# Mutating a minibinder against a NIPSNAP domain-containing protein

The target is a NIPSNAP domain-containing protein from Mycobacteriaceae.

Target sequence: MTVVSFVLLRPKPGTNWDAIQKHIKKGCDLARKHGAENVTTLWNVAGGPATGTLAVLSSTADWTSYGKVQESMMADADMQALMSDPKSPIASWETYLSQTIPDI

Starting binder: SLDLSVFAVSRFERDPDDPDRGSFRLAFSVRPARDRDGNVLLSREKRDVRGEASPRAAQSQFARFAREFEPLLRELSQ

Computed backbone of the complex, before any changes:
Amino acid sequence: MTVVSFVLLRPKPGTNWDAIQKHIKKGCDLARKHGAENVTTLWNVAGGPATGTLAVLSSTADWTSYGKVQESMMADADMQALMSDPKSPIASWETYLSQTIPDI
Amino acid sequence: SLDLSVFAVSRFERDPDDPDRGSFRLAFSVRPARDRDGNVLLSREKRDVRGEASPRAAQSQFARFAREFEPLLRELSQ
């Protein structure tokens, strides 16, 4: 059993790809630093309302590990700076949490 | 096997005039699951919390909110 986090990110209008990529890379590196596994970034090229968004997929071994990763990230000064950056290229994000179904 | 969907969402939209503020939503929903005999194991549970906060404060609330899943998920992992 693993916990899977799916984060949809919507860029600000007019933000260039380089700024978006650098911002998301920093977030992914921080997630890995604090124990998230299988961190993968997606660009949603076709998906109705999700078209043009980006996604970060990651996992942890259980819900306790997920909570610890989140707490460690929120205490990290680099993560705080990333979230509060006035030049952030990200207008909004949504996080969806799932658990794998055993033996499927 | 139980067929379960657990949904938790944290949504944050930055205030375009203040990058350290925004609107957030935290939601939790469990769809009913059934055992091998078809008996309903879970009632539907829904929580939906909305407000305004800094990005950090909203995520801290989400982390606490997500921990409420753990007892339920232990029951369902049997």

All structures and binding effects here are computed, not measured, and may be mistaken.

## Round 1: Q59→E

The starting binder is the first reference, meaning the best design so far. Its helix residue Q59 rests against target M74 and M83. What would you anticipate from Q59→E?

Result: Essentially no predicted change, so the reference stays. E59 keeps both contacts and hydrogen-bonds to target W93, a gain perhaps offset by partly burying a charge.

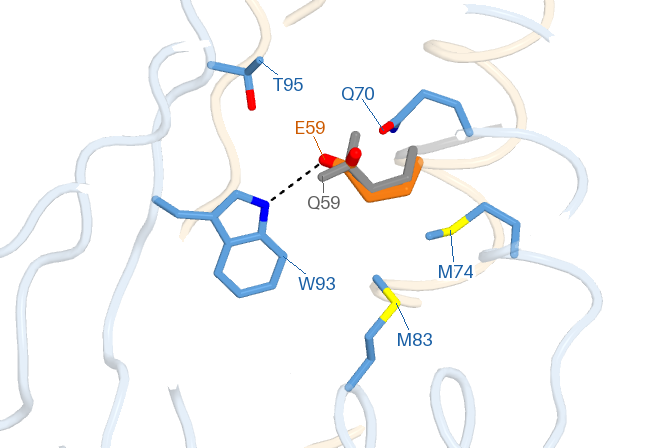
Q59→E near target M74, M83 and W93, with the old side chain gray, the new orange and target residues blue. These views use one predicted model apiece and draw its polar contacts as dashes; the text follows the consensus of the predictions, so the two can differ.

## Round 2: R14→P

On the binder's first strand, R14 pairs backbones with target A91, touches W93 and hydrogen-bonds to M83, S88 and I90. Would ordering R14→P give a better binder?

Result: No, it is predicted to be worse and is discarded. No reliable pose emerges. Proline lacks a backbone NH, so it probably disrupts the strand pairing.

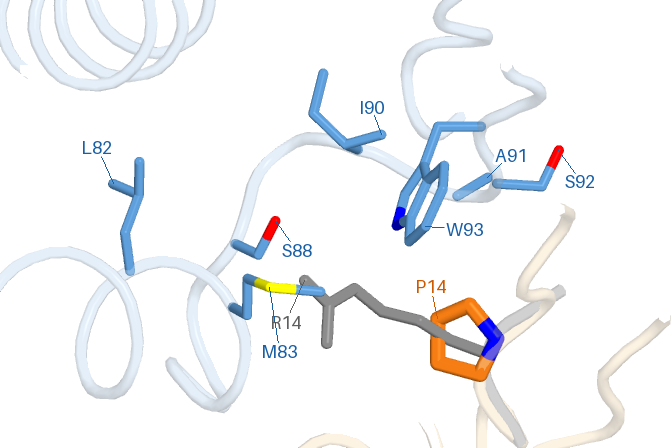
R14→P near target M83, S88, I90, A91 and W93.

## Round 3: F12→L

Binder strand residue F12 lies against target W93 and pairs with its backbone. Could F12→L cost some grip?

Result: Yes, the predicted grip loosens, and F12 stays. The binder cannot be placed with confidence; leucine may poorly replace an aromatic ring against tryptophan.

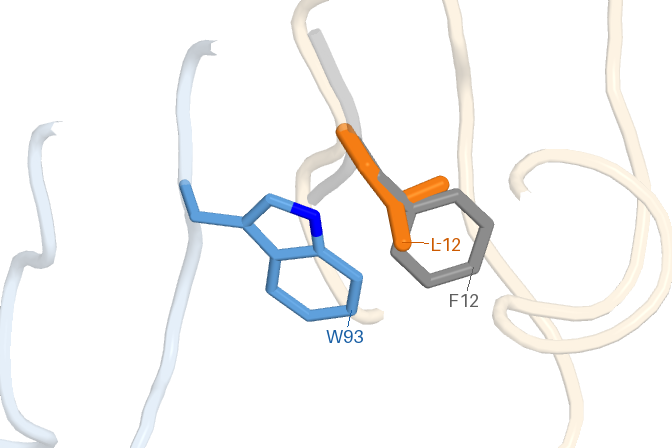
F12→L beside target W93.

## Round 4: R67→K, F69→H, L73→K

In the binder's helix, R67 forms a salt bridge with target E71, F69 has no lasting contact, and L73 touches target W63. How do R67→K, F69→H and L73→K affect the favorability of binding?

Result: Computed favorability falls, and all three are dropped. The pose is uncertain. Losing leucine's nonpolar contact is a plausible cause, but no mutation is isolated.

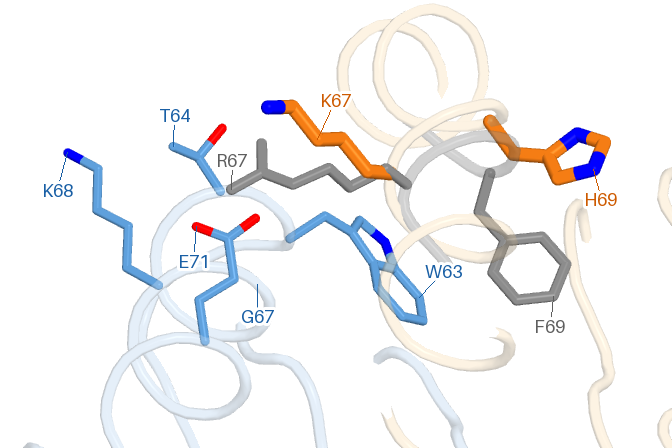
R67→K and F69→H, laid onto the reference pose, near target W63, T64 and E71.

## Round 5: A66→I

Binder helix residue A66 touches target Y66. Does A66→I help or harm?

Result: It helps predicted binding greatly and becomes the reference. I66 still meets Y66, and binder Q59 gains a hydrogen bond to target W93. The larger hydrophobic side chain probably fills space that alanine leaves empty.

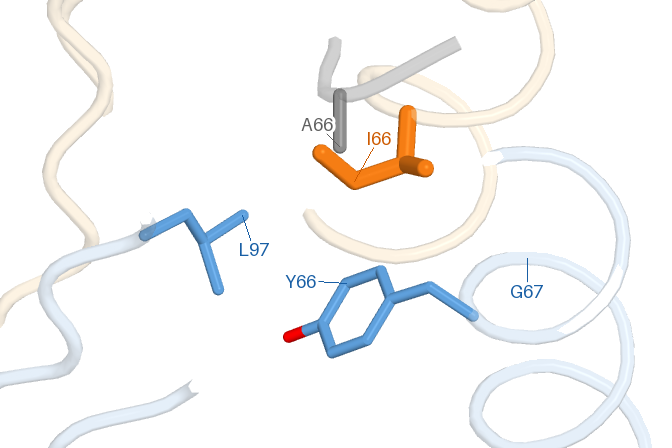
A66→I near target Y66, G67 and L97.

## Round 6: S29→E, Q59→E, F69→L

Binder S29, on the second strand, and F69 lack stable target contacts, while Q59 meets target M74, M83 and W93. What would you expect from S29→E, Q59→E and F69→L?

Result: A predicted improvement, and all three carry forward. Their contacts are unchanged, though binder I66 gains target L97, binder F62 loses target Y66, and binder R14 nears target K12. These shifts do not clearly explain the gain.

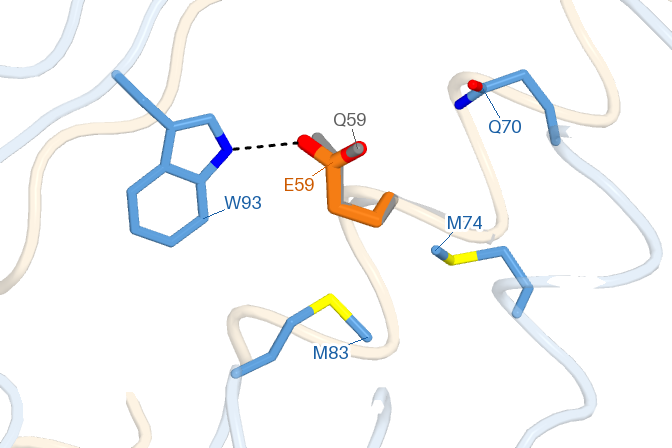
Q59→E near target Q70, M74, M83 and W93.

## Round 7: P19→M, R56→V, S77→D

Binder loop residue P19 touches target P86. In the helix, R56 hydrogen-bonds to target Q80 and touches M83, while S77 meets target M1. Would P19→M, R56→V and S77→D make a better binder?

Result: No, a predicted equivalent, so the reference holds. M19 adds target K12 and binder D20 bonds to target S84, while V56 keeps only its packing against Q80. Gains and losses may cancel.

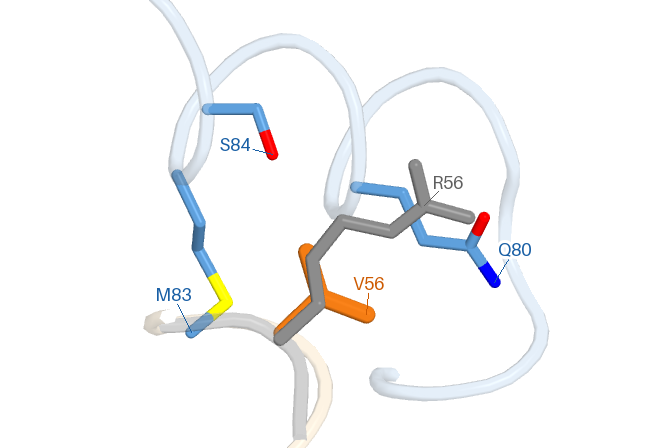
R56→V near target Q80, M83 and S84.

## Round 8: E70→A

Binder helix residue E70 lies against target W63 and T64, hydrogen-bonding to the latter. Could E70→A weaken the hold?

Result: Yes, the modelled hold weakens, so E70 remains. Alanine makes no stable contact, presumably being too short and lacking a side-chain acceptor for threonine's hydroxyl.

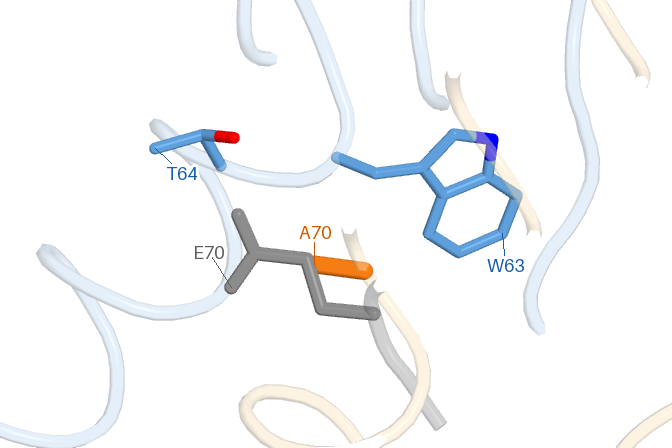
E70→A near target W63 and T64.

## Round 9: E13→Q

Binder strand residue E13 touches target S92. How does E13→Q affect the thermodynamics of binding?

Result: Predicted favorability is about the same, and the reference stands. Q13 keeps S92 and hydrogen-bonds to the backbone of target A91. The charge seems dispensable here.

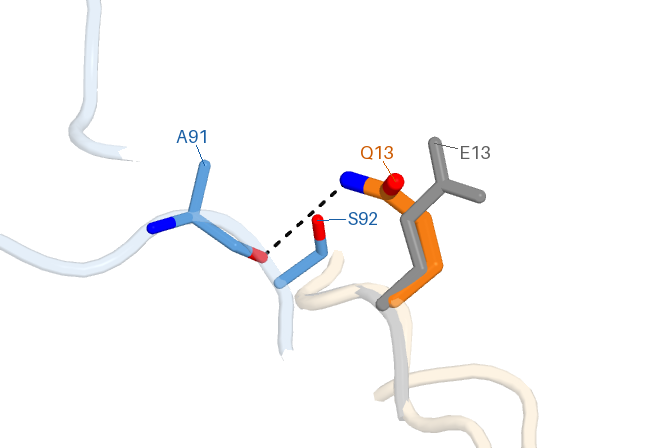
E13→Q near target A91 and S92.

## Round 10: P55→E

Binder helix residue P55 nestles against target M83 and W93. Is P55→E helpful or harmful?

Result: Harmful, by prediction, so P55 stays. E55 hydrogen-bonds to W93 but stops packing against it, and binder R14 and F62 also lose contacts. This spot probably prefers a compact nonpolar residue.

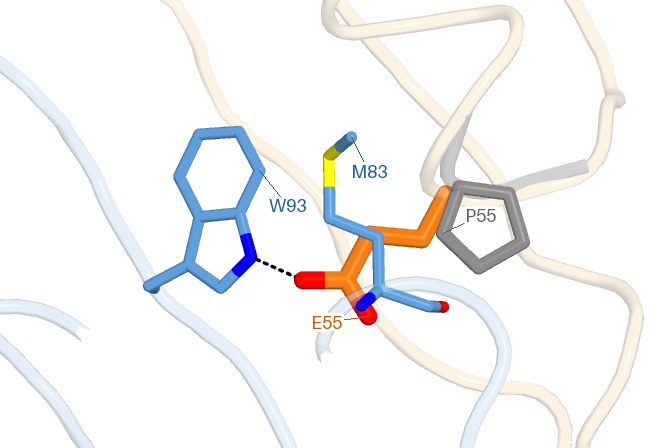
P55→E near target M83 and W93.

## Round 11: S77→P

S77, at the end of the binder's helix, touches target M1. What outcome would you anticipate for S77→P?

Result: A predicted decline, and it is set aside. P77's backbone bonds to target Q99, and binder E70 and R74 gain bonds to target T64. These additions do not explain the decline; proline may distort the helix end.

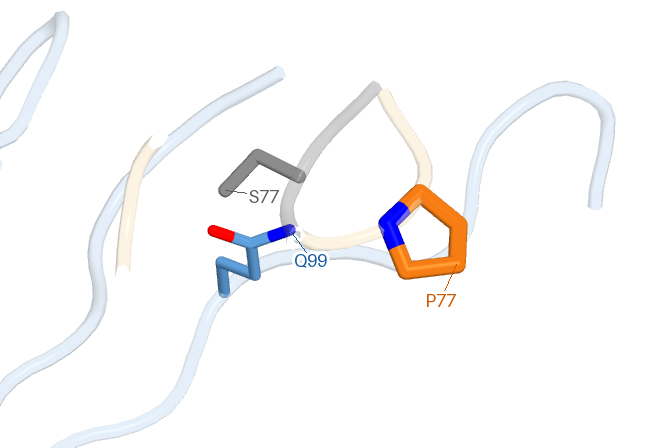
S77→P near target Q99, with the old binder laid onto the new pose.

## Round 12: R14→V, R56→L, S77→E

Binder R14 makes its hydrogen bonds close to target K12, a like charge. Binder R56 meets target Q80 and M83, and binder S77 meets target M1. Would ordering R14→V, R56→L and S77→E improve on the reference?

Result: Yes, this is predicted to bind better and becomes the reference. V14 keeps the A91 backbone pairing and W93 contact, shedding arginine's other bonds and its likely repulsion. L56 still touches Q80 and M83, while E77 adds packing against target W63 and a bond to its backbone. Any of the three could contribute.

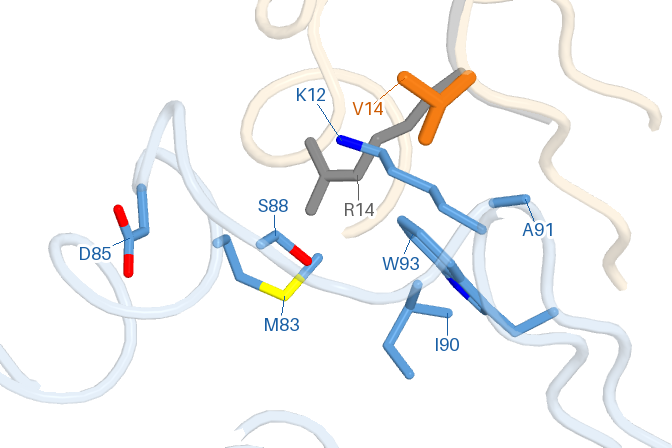
R14→V near target K12, A91 and W93.

## Round 13: V9→S, V14→I, L73→V

Binder strand residue V9 pairs backbones with target T95 and touches L97. V14 meets target A91 and W93, and L73 meets target W63. Could V9→S, V14→I and L73→V cost grip?

Result: Yes, the predicted grip loosens sharply, and none is kept. S9 trades its contacts for target Y96. I14 and V73 retain their partners, but binder L76 and E77 lose hydrogen bonds. Both strand and helix may be disturbed.

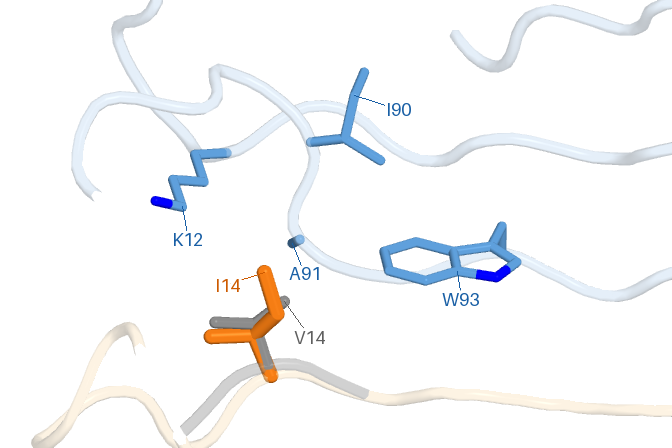
V14→I near target K12, I90, A91 and W93.

## Round 14: E52→D, S60→Q, L73→I

Binder E52, on the third strand, has no regular target contact. In the helix, S60 grazes target M74 and L73 touches target W63. Do E52→D, S60→Q and L73→I help or harm?

Result: They harm predicted binding and are dropped. Q60 rests on M74 and I73 on W63, but binder V14, L76 and E77 lose contacts with target W93, Q99 and M1, respectively. No single mutation can be blamed.

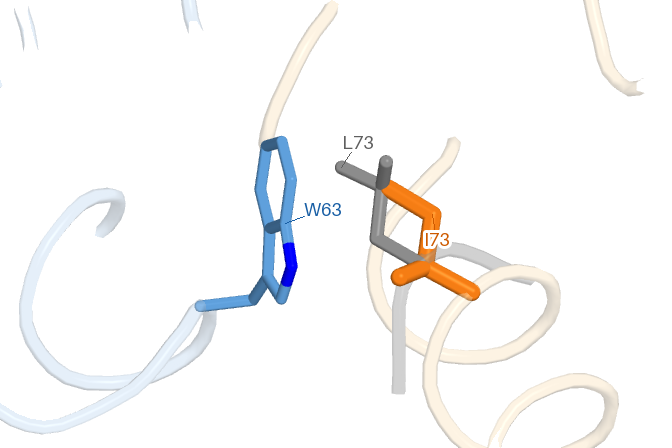
L73→I beside target W63.

## Round 15: V9→S

Binder V9 sits against target T95 and L97. How does V9→S alone affect the favorability of binding?

Result: It goes down in the prediction, so V9 stays. S9 again touches target Y96 instead and loses the backbone bond to T95. Valine's hydrophobic, strand-favoring side chain probably helps align the pairing.

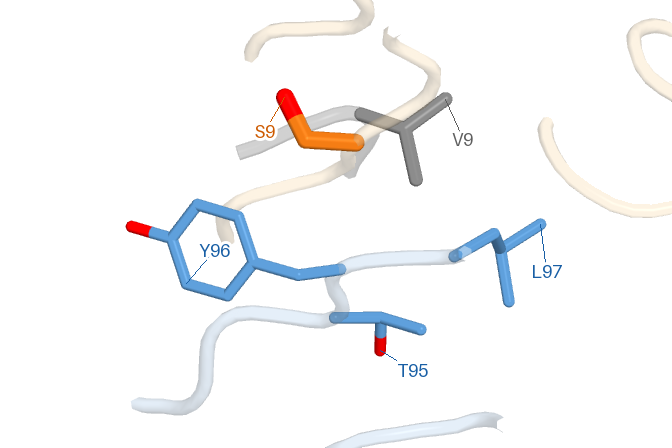
V9→S near target T95, Y96 and L97.

## Round 16: V9→Y, I66→V, E77→M

Binder V9 touches target T95 and L97, I66 touches target Y66, and E77 touches target M1 and W63. What would you expect of V9→Y, I66→V and E77→M?

Result: A large predicted decline; the reference holds. Y9 moves to target E94 and Y96 without the backbone bond, V66 still meets Y66, and M77 only brushes target Q99. Losses at several sites may add up.

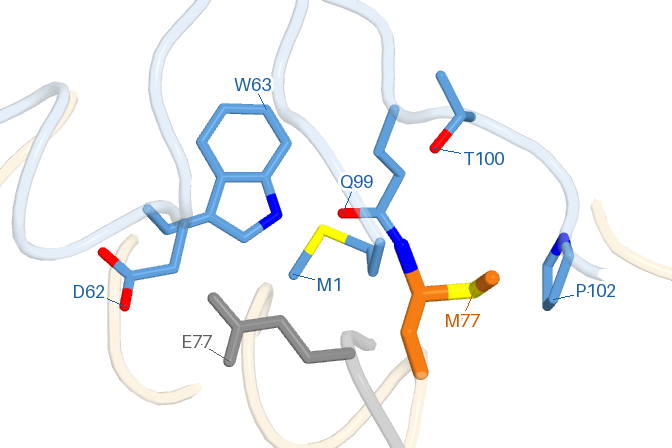
E77→M near target M1, W63 and Q99.

## Round 17: E70→A

In the current reference, E70 touches and hydrogen-bonds to target T64. Would E70→A give a better binder in this setting?

Result: No, a worse one is predicted, and E70 stays. Alanine again loses contact. Binder R74 picks up a bond to T64, which apparently does not compensate.

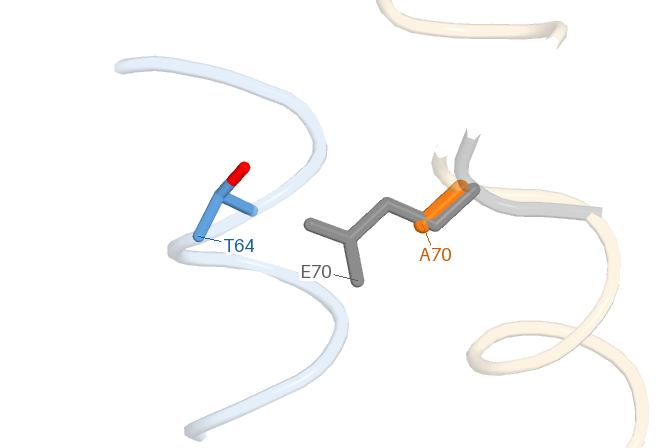
E70→A beside target T64.

## Round 18: I66→E

Binder I66 leans on target Y66. Could I66→E cost some grip?

Result: Yes, the computed grip loosens greatly, so I66 remains. E66 touches and even hydrogen-bonds to Y66, but binder F62 and A63 lose target T95 and Q70, respectively. Burying a carboxylate probably costs more than the bond repays.

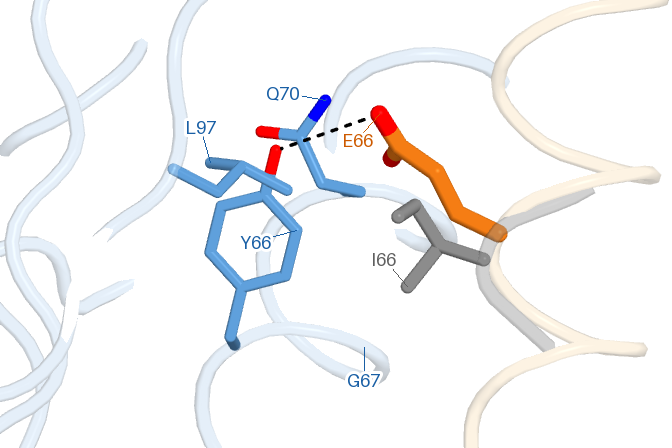
I66→E near target Y66, Q70 and L97.

## Round 19: L73→V

Binder L73 rests on target W63. Put plainly, does L73→V alone help or harm?

Result: It harms predicted binding and is not kept. V73 still touches W63, but despite gains elsewhere, binder L76 loses its bond to target Q99 and binder E77 its packing against W63. A shorter, β-branched residue may seat the helix end less well.

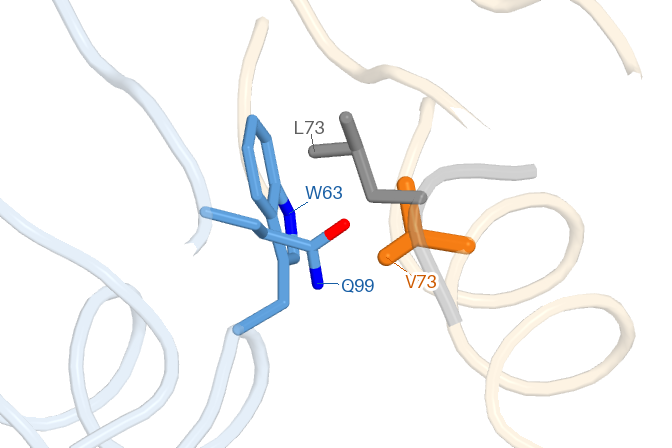
L73→V near target W63 and Q99.

## What this target wants

The best design comes from round 12 and is predicted to bind far better than the start. It carries R14→V, S29→E, R56→L, Q59→E, A66→I, F69→L and S77→E.

Final binder: SLDLSVFAVSRFEVDPDDPDRGSFRLAFEVRPARDRDGNVLLSREKRDVRGEASPLAAESQFARFIRELEPLLRELEQ

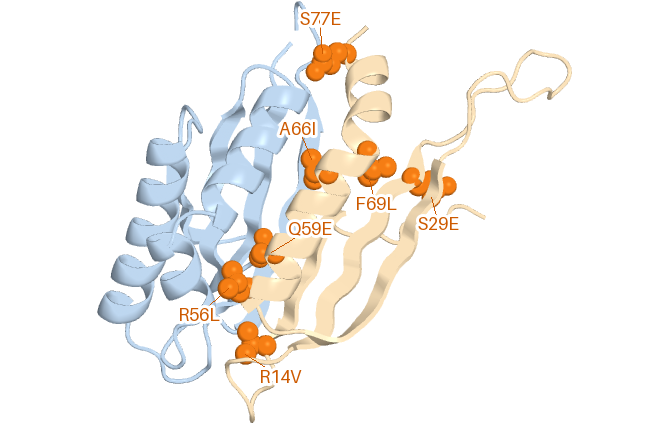
The final complex, with the target pale blue, the binder pale orange and side chains that differ from the start as orange spheres.

The predictions favor a binder strand paired with target A91, W93 and T95, with valine at binder position 9, phenylalanine at 12 and a residue that preserves backbone pairing, such as valine, at 14. Position 13 accepts glutamate or glutamine.

Along the binder's helix, they favor nonpolar side chains against the target's aromatic rings: P55 on W93, L73 on W63 and, in the clearest single gain, I66 on Y66. Binder E70 supplies a hydrogen-bond acceptor for target T64. Binder L56, E59 and E77 also line the interface, though their predicted gains come only in combinations.

The predictions disfavor proline at binder positions 14 and 77, glutamate at 55 and 66, and the smaller side chains tried at 9, 12, 70 and 73. Adding a hydrogen bond does not by itself improve predicted binding, especially where it brings a charge into a nonpolar contact.